# Fitting a nanobody to a nucleotidyl transferase domain

A tryptophan on a helix is the landmark of this site on the polymerase nucleotidyl transferase domain-containing protein of a Flavobacteriales bacterium. Every structure and outcome here is computed, and none has been tested experimentally.

Target sequence: MIQIESYRTGIMQLCDKNKVIKKLYFFGSVLTPRFDAMSSDIDVLIETEDMIPEEKGENLIALWDGLEKLFNRKVDLLTENSLRNPFLKKEIEQTRKLIYDGQSKQVFI

Starting nanobody: QVQLVESGGGLVQAGGSLRLSCAASGFTRPIFYMYWYRQAPGKEREWVAAIRGRDGSTEYADSVKGRFTISRDNAKNTVYLQMNSLKPEDTAVYYCYVIQLIEYWGQGTQVTVSA

In silico complex, binder last:
Amino acid sequence: MIQIESYRTGIMQLCDKNKVIKKLYFFGSVLTPRFDAMSSDIDVLIETEDMIPEEKGENLIALWDGLEKLFNRKVDLLTENSLRNPFLKKEIEQTRKLIYDGQSKQVFI
Amino acid sequence: QVQLVESGGGLVQAGGSLRLSCAASGFTRPIFYMYWYRQAPGKEREWVAAIRGRDGSTEYADSVKGRFTISRDNAKNTVYLQMNSLKPEDTAVYYCYVIQLIEYWGQGTQVTVSA
């Protein structure tokens, strides 16, 4: 299980700079005992603010790079469009945890 | 630039088989999930199958379980849909779909299953 609390400051600094983020969640194995800290990728879901597609894409790439640097591992960065897959949606809904709220500028846990 | 190109559609009799291919090009970052969707006339697009790029795990819609198999050639960045025991209800345009930071759709390939 990843020790998310040790990343609080890094998450705050990264997310506060990135205006695309409405909400950021972890989901899947990163929140479970089966997570392998040596080899497991981190699954991240983000709800995005409205922006023109070019600006949204630039912000998402910067966020993706920042998350991989922060956690020193591969990150699967998904948006709410991923909820179109009913089996992925089920996993997300059953396991997701809010990590950052862009409106309140808060990191949770 | 990103392209998804489907092929392998056609006309087949009920009980027959088809294999669809989707070649993905222009992606500079790993593809997390590759999907097949389908759309019958007058209906919404519906999910059919998914494969996760990270570990190759697969999921299927109930209507195709046991009959369809999704697979991926990692070296070629190509995903396949093997469709067996085809039914007239499987008649649709089949779309390759990739989501990464934004969503990408292929042009679609027609599958027609005659009774």

Numbering runs sequentially along each chain, without an antibody scheme. Initially, the binder's CDR1 and CDR3 loops meet that tryptophan, target W64, while CDR2 reaches a cluster of aspartates. Each round changes the incumbent, the best design so far.

## Round 1: R29E and F32I

Problem: Can this pair be regarded as beneficial for engagement of the target?

Solution: No, it is predicted to be detrimental. No reliable pose emerges. In CDR1, R29 pairs with target D65 and F32 rests against target W64 and L78. Glutamate may repel D65, but the two changes cannot be separated.

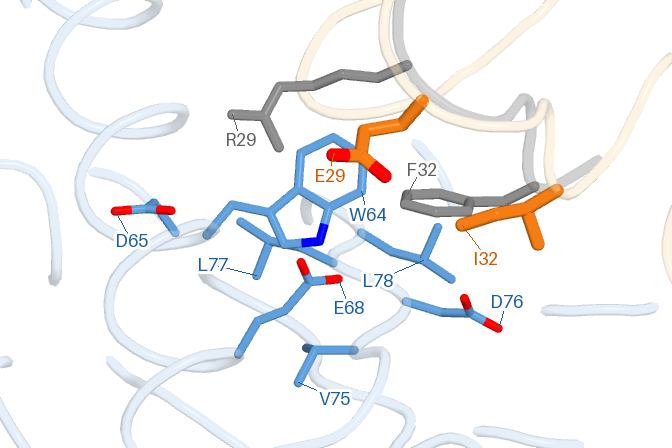
R29E and F32I near target W64, D65 and L78, with old side chains gray, new ones orange and target residues blue. Each close-up shows one of several predicted models, with close polar atoms joined by dashes; the text counts only contacts that most of the models share.

## Round 2: R52W

Problem: How would R52W change the binder's engagement with the target?

Solution: It weakens predicted engagement, leaving the pose uncertain. R52 in CDR2 only grazes target D43, but a bulky, neutral ring may suit this acidic neighborhood poorly.

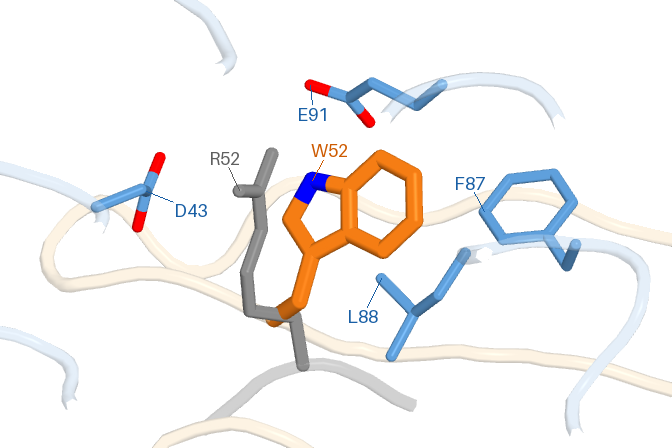
R52W near target D43, F87 and E91.

## Round 3: Y35F and I99G

Problem: Explain whether this variant gains or loses affinity compared with the incumbent.

Solution: It gains predicted affinity, and both changes carry forward. F35 in CDR1 keeps tyrosine's contact with target N85. In CDR3, G99 trades packing on target N81 and S82 for a backbone hydrogen bond to N81, while binder Q100 gains backbone bonds to target T79. Glycine may let the loop approach more closely, though neither change is tested alone.

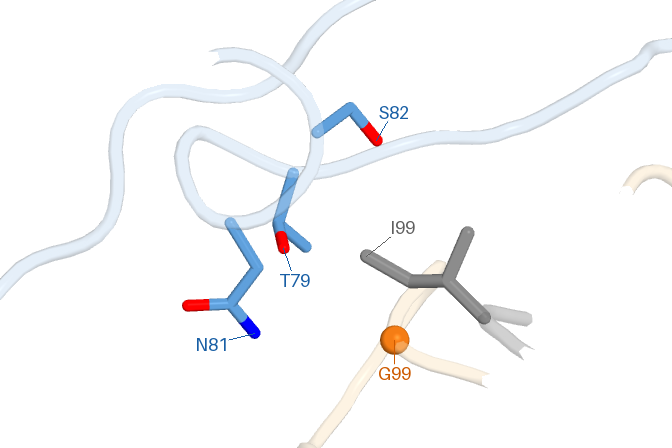
I99G beside target T79, N81 and S82.

## Round 4: Y33W and E103Y

Problem: Can these changes be considered beneficial?

Solution: No, they are predicted to be highly detrimental. No dependable pose remains. Y33 in CDR1 lies against target L78 and L88, and E103 in CDR3 forms a salt bridge with target R84 that tyrosine cannot reproduce.

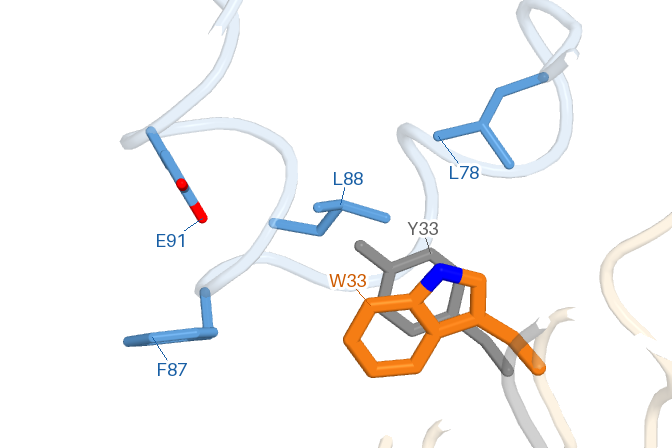
Y33W among target L78, F87 and L88.

## Round 5: I102T

Problem: How would I102T affect engagement?

Solution: It weakens modelled engagement. I102 in CDR3 just brushes target N81, and threonine holds no lasting contact. Binder Q100 and L101 lose backbone bonds to target T79, suggesting that isoleucine helps position the loop.

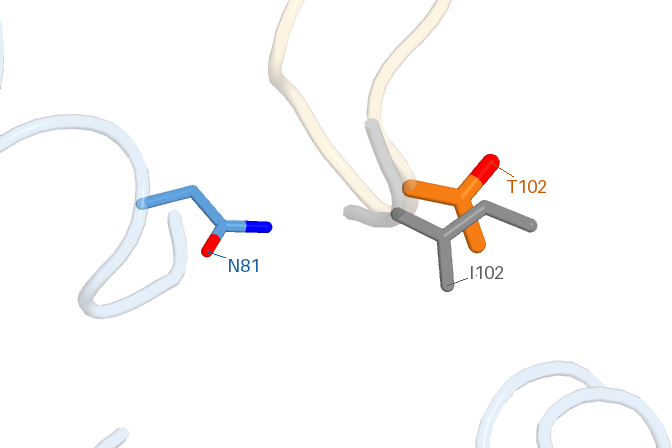
I102T near target N81.

## Round 6: Y33W

Problem: Does Y33W alone gain or lose affinity?

Solution: Neither; predicted affinity is roughly conserved, and Y33 stays. Tryptophan keeps the contacts with target L78 and L88 and adds F87. This tolerance implicates E103Y, alone or in combination, in round 4.

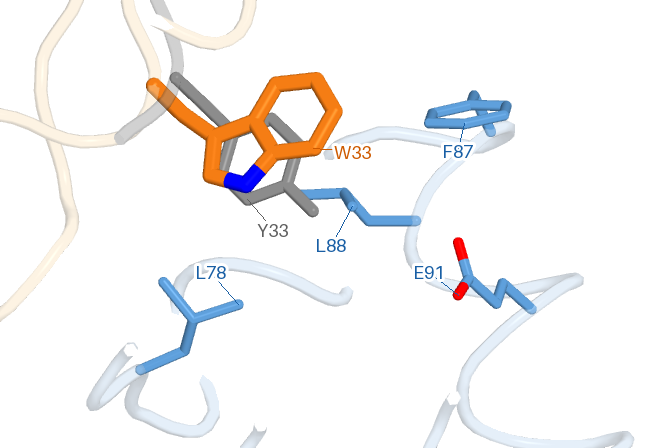
Y33W against target L78, F87 and L88.

## Round 7: R54K

Problem: Can R54K be regarded as beneficial?

Solution: Yes, it is predicted to be beneficial, and it joins the incumbent. In CDR2, lysine keeps arginine's salt bridges to target D41 and D76 without packing against them. Binder R52 and S57 reach target F87, while other contacts lapse. The slimmer cation may let the loop settle better.

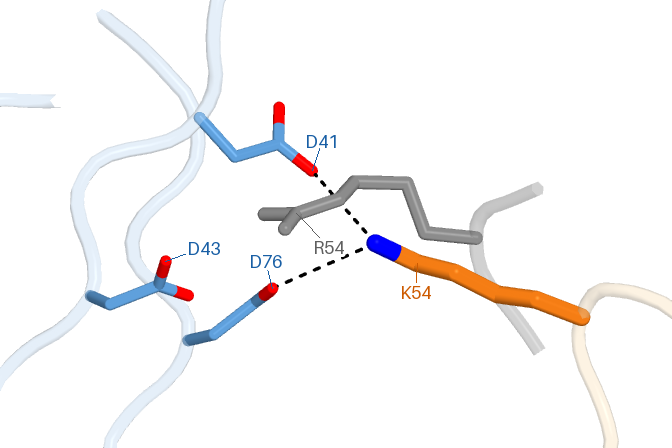
R54K facing target D41, D43 and D76.

## Round 8: I102T

Problem: How would I102T alter engagement now that K54 is present?

Solution: It greatly weakens predicted engagement. I102 now rests on target P53 and K56, whereas the smaller, polar threonine only skims target N81. Binder R29 also loses its salt bridge to target E68.

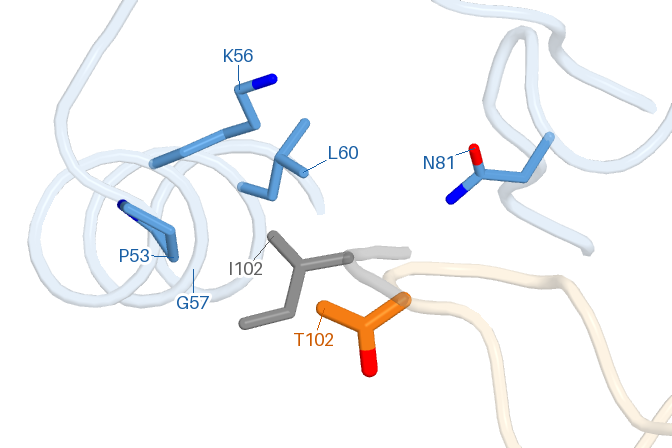
I102T near target P53, K56 and N81.

## Round 9: F35W and E103K

Problem: Does this variant gain or lose affinity?

Solution: It loses a great deal of predicted affinity. No credible pose is found. Tryptophan may crowd target N85, where F35 sits, and lysine replaces E103's attraction to target R84 with likely repulsion. Either could be responsible.

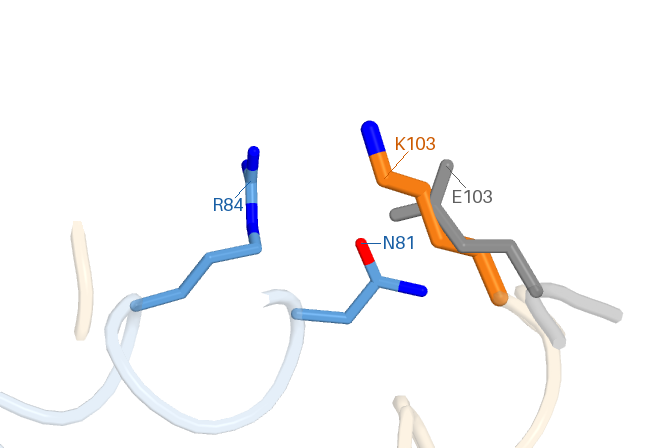
E103K beside target N81 and R84.

## Round 10: P30G

Problem: Can P30G be counted as beneficial?

Solution: No, it is computed to be detrimental. Proline makes only glancing contact with target W64, and glycine makes no steady contact. Binder F32 leaves target D76, and K54 loses its bridge to target D41. Proline's rigidity may brace CDR1.

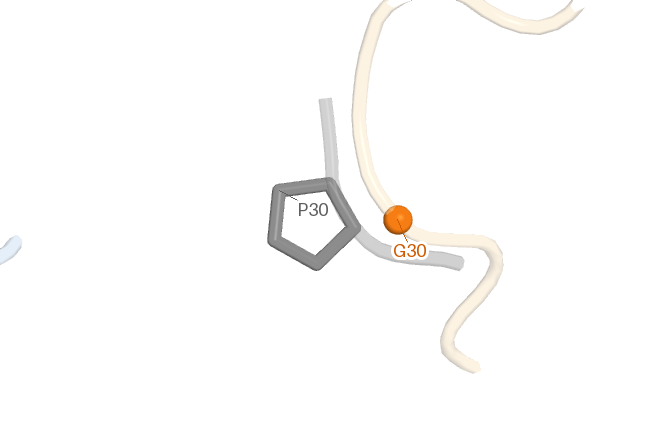
P30G, with no target residue close enough to draw.

## Round 11: R29L and I102R

Problem: How would this pair change engagement?

Solution: It weakens predicted engagement. The pose shifts, and L29 lies against target L60, I61 and W64 but forfeits arginine's salt bridges to D65 and E68. R102 keeps target P53 but loses K56. The lost charge pairs may matter, although neither change is isolated.

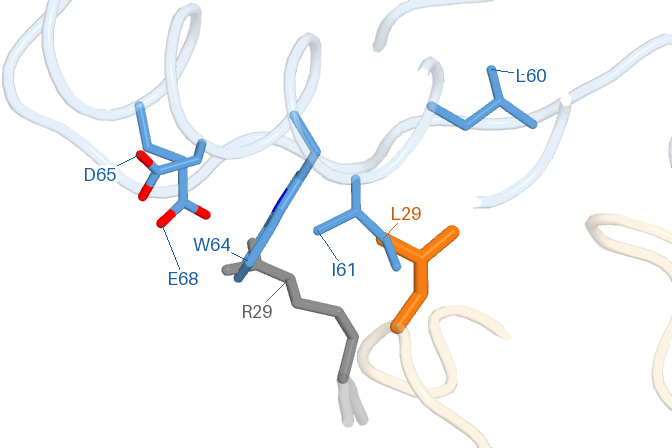
R29L near target I61, W64, D65 and E68.

## Round 12: Q100L

Problem: Does the Q100L variant gain or lose affinity?

Solution: Its predicted affinity falls sharply. No trustworthy pose survives. Q100 in CDR3 touches target L78 and bonds to T79 through its backbone. Leucine has the same backbone, so these contacts do not explain the loss.

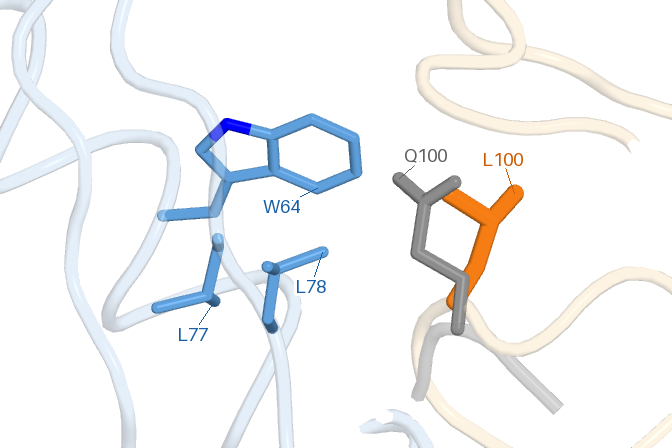
Q100L near target W64, L77 and L78.

## Round 13: R29Y and G99F

Problem: Can these changes be regarded as beneficial?

Solution: No, they are predicted to be severely detrimental. The pose becomes unreliable. Tyrosine cannot replace R29's salt bridges to target D65 and E68, and phenylalanine may obstruct the backbone bond from G99 to target N81.

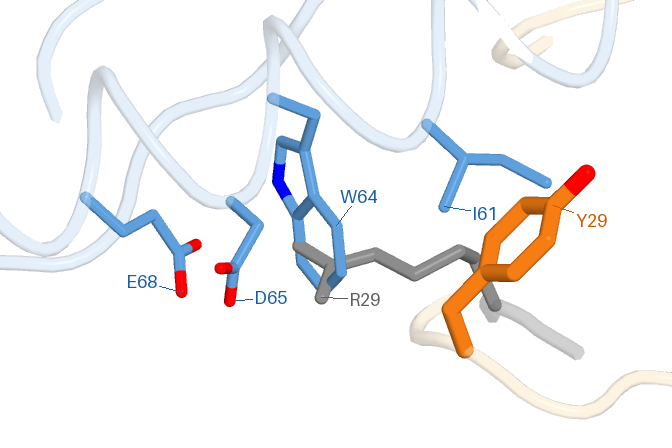
R29Y near target W64, D65 and E68.

## Round 14: Y33Q and K54R

Problem: How would this pair affect engagement?

Solution: It greatly weakens modelled engagement. Q33 hydrogen-bonds to target N85 but gives up the ring's packing on N85, F87 and L88. R54 adds a bridge to target D43, yet reverses the gainful change of round 7. Both may contribute.

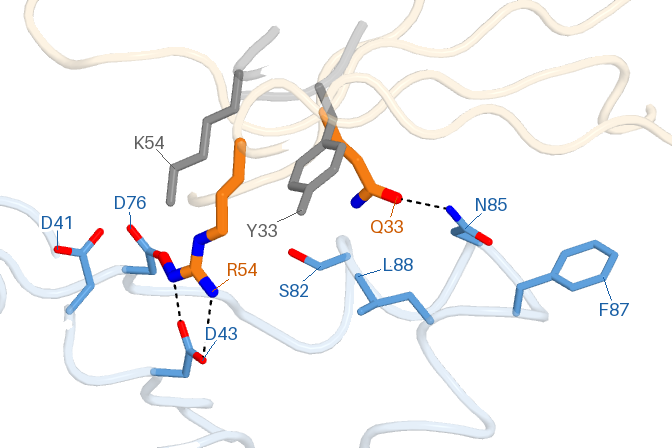
Y33Q and K54R near target D41, D43, D76, N85 and F87.

## Round 15: F32V

Problem: Does F32V gain or lose affinity?

Solution: It gains predicted affinity and carries forward. Valine keeps phenylalanine's contacts with target W64 and D76 and adds L78, which binder Y33 also regains. A compact hydrophobic side chain may seat CDR1 more snugly.

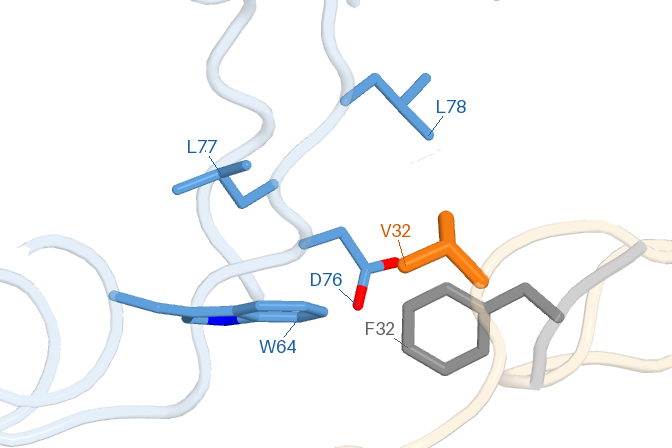
F32V among target W64, D76 and L78.

## Round 16: Y33D

Problem: Can Y33D be considered beneficial?

Solution: No, it is predicted to be strongly detrimental. Tyrosine covers target L78, F87 and L88, whereas aspartate scarcely reaches the leucines. Binder V32 also loses its packing. A short, charged side chain probably suits this greasy patch poorly.

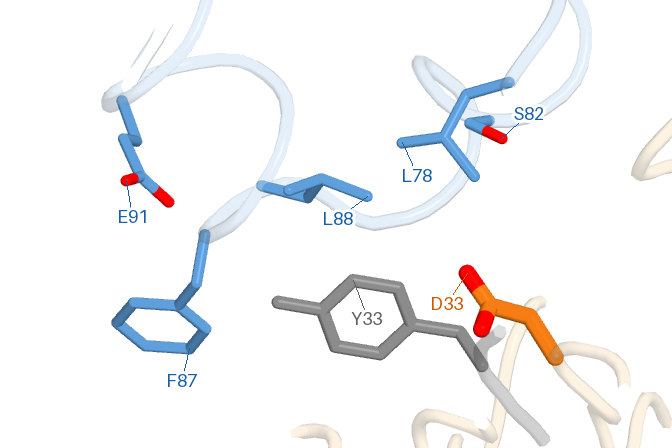
Y33D near target L78, F87 and L88.

## Round 17: Q100S

Problem: How would Q100S change engagement?

Solution: It leaves predicted engagement essentially unchanged, so Q100 stays. Serine swaps glutamine's current contact with target W64 for L78 packing and backbone bonds to T79, while binder G99 loses its T79 bond. These exchanges may cancel.

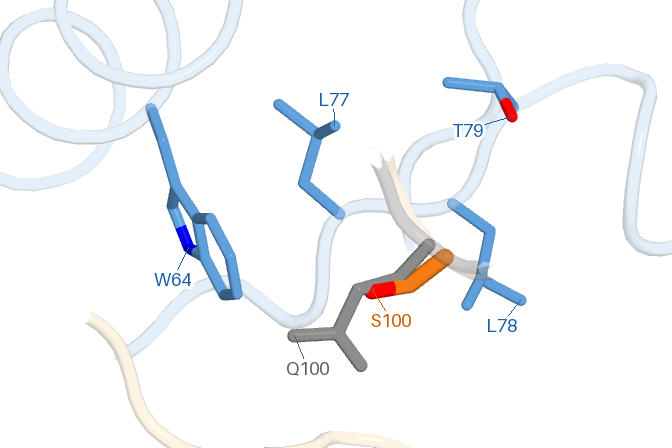
Q100S near target W64, L78 and T79.

## Round 18: F35D and G99S

Problem: Does this variant gain or lose affinity?

Solution: It loses predicted affinity. D35 replaces packing on target N85 with a hydrogen bond. S99 touches target N81 but lacks glycine's backbone bonds to T79 and N81. Either trade could be costly.

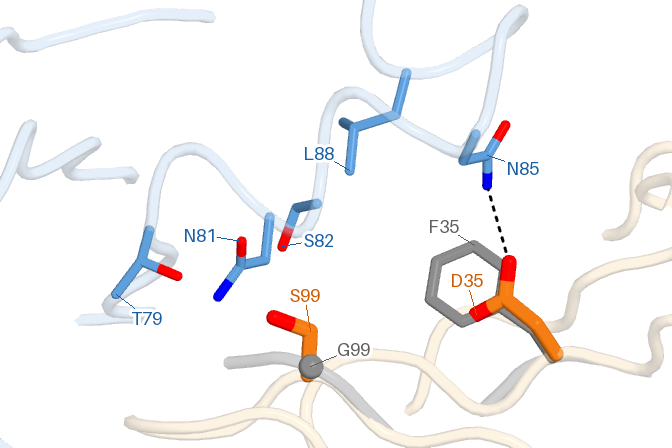
F35D and G99S near target T79, N81 and N85.

## Round 19: Y97L

Problem: Can Y97L be regarded as beneficial?

Solution: No, it is predicted to be very detrimental. Y97, at the base of CDR3, lies against target R84, while leucine finds no stable contact. Binder Y37 also leaves R84, and G99 loses its backbone bonds. Aromatic rings pair well with arginine, which may anchor the loop.

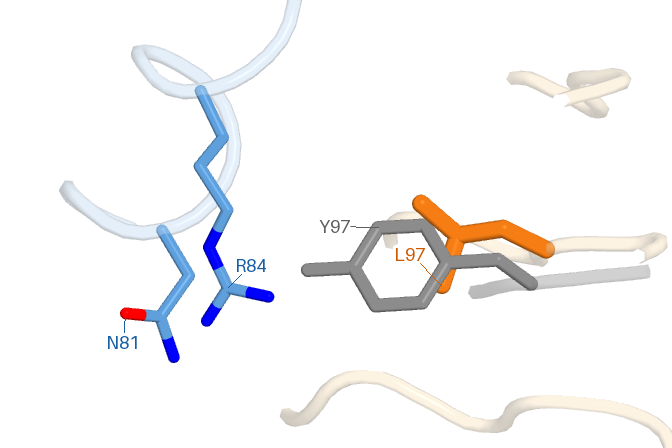
Y97L beside target N81 and R84.

## What the target wants

The best design combines F32V, Y35F, R54K and I99G. Its modelled interface is confident and far better than the starting one.

Final nanobody: QVQLVESGGGLVQAGGSLRLSCAASGFTRPIVYMFWYRQAPGKEREWVAAIRGKDGSTEYADSVKGRFTISRDNAKNTVYLQMNSLKPEDTAVYYCYVGQLIEYWGQGTQVTVSA

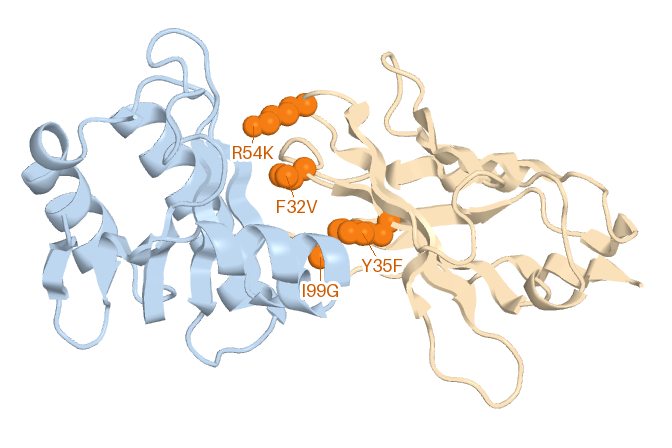
The final complex, with the target pale blue, the binder pale orange and changed side chains as orange spheres.

The predictions favor positive charge opposite the target's acids: binder R29 by D65 and E68, and R52 and K54 by the D41, D43 and D76 cluster. Target R84 is best met by acidic E103 and aromatic Y97. The evidence for R29 and E103 comes only from paired changes.

On the hydrophobic surfaces, the models favor compact V32 alongside L101 at target W64, an aromatic at binder position 33 over target L78, F87 and L88, and I102 against target P53. Binder F35 and G99, introduced together, provide packing on target N85 and backbone bonds to T79 and N81.

The predictions argue against reversing those charges, stripping the rings from binder positions 33 or 97, placing tryptophan at 52 or threonine at 102, and loosening P30 to glycine. Position 100 accepts polar glutamine or serine, while leucine fares badly.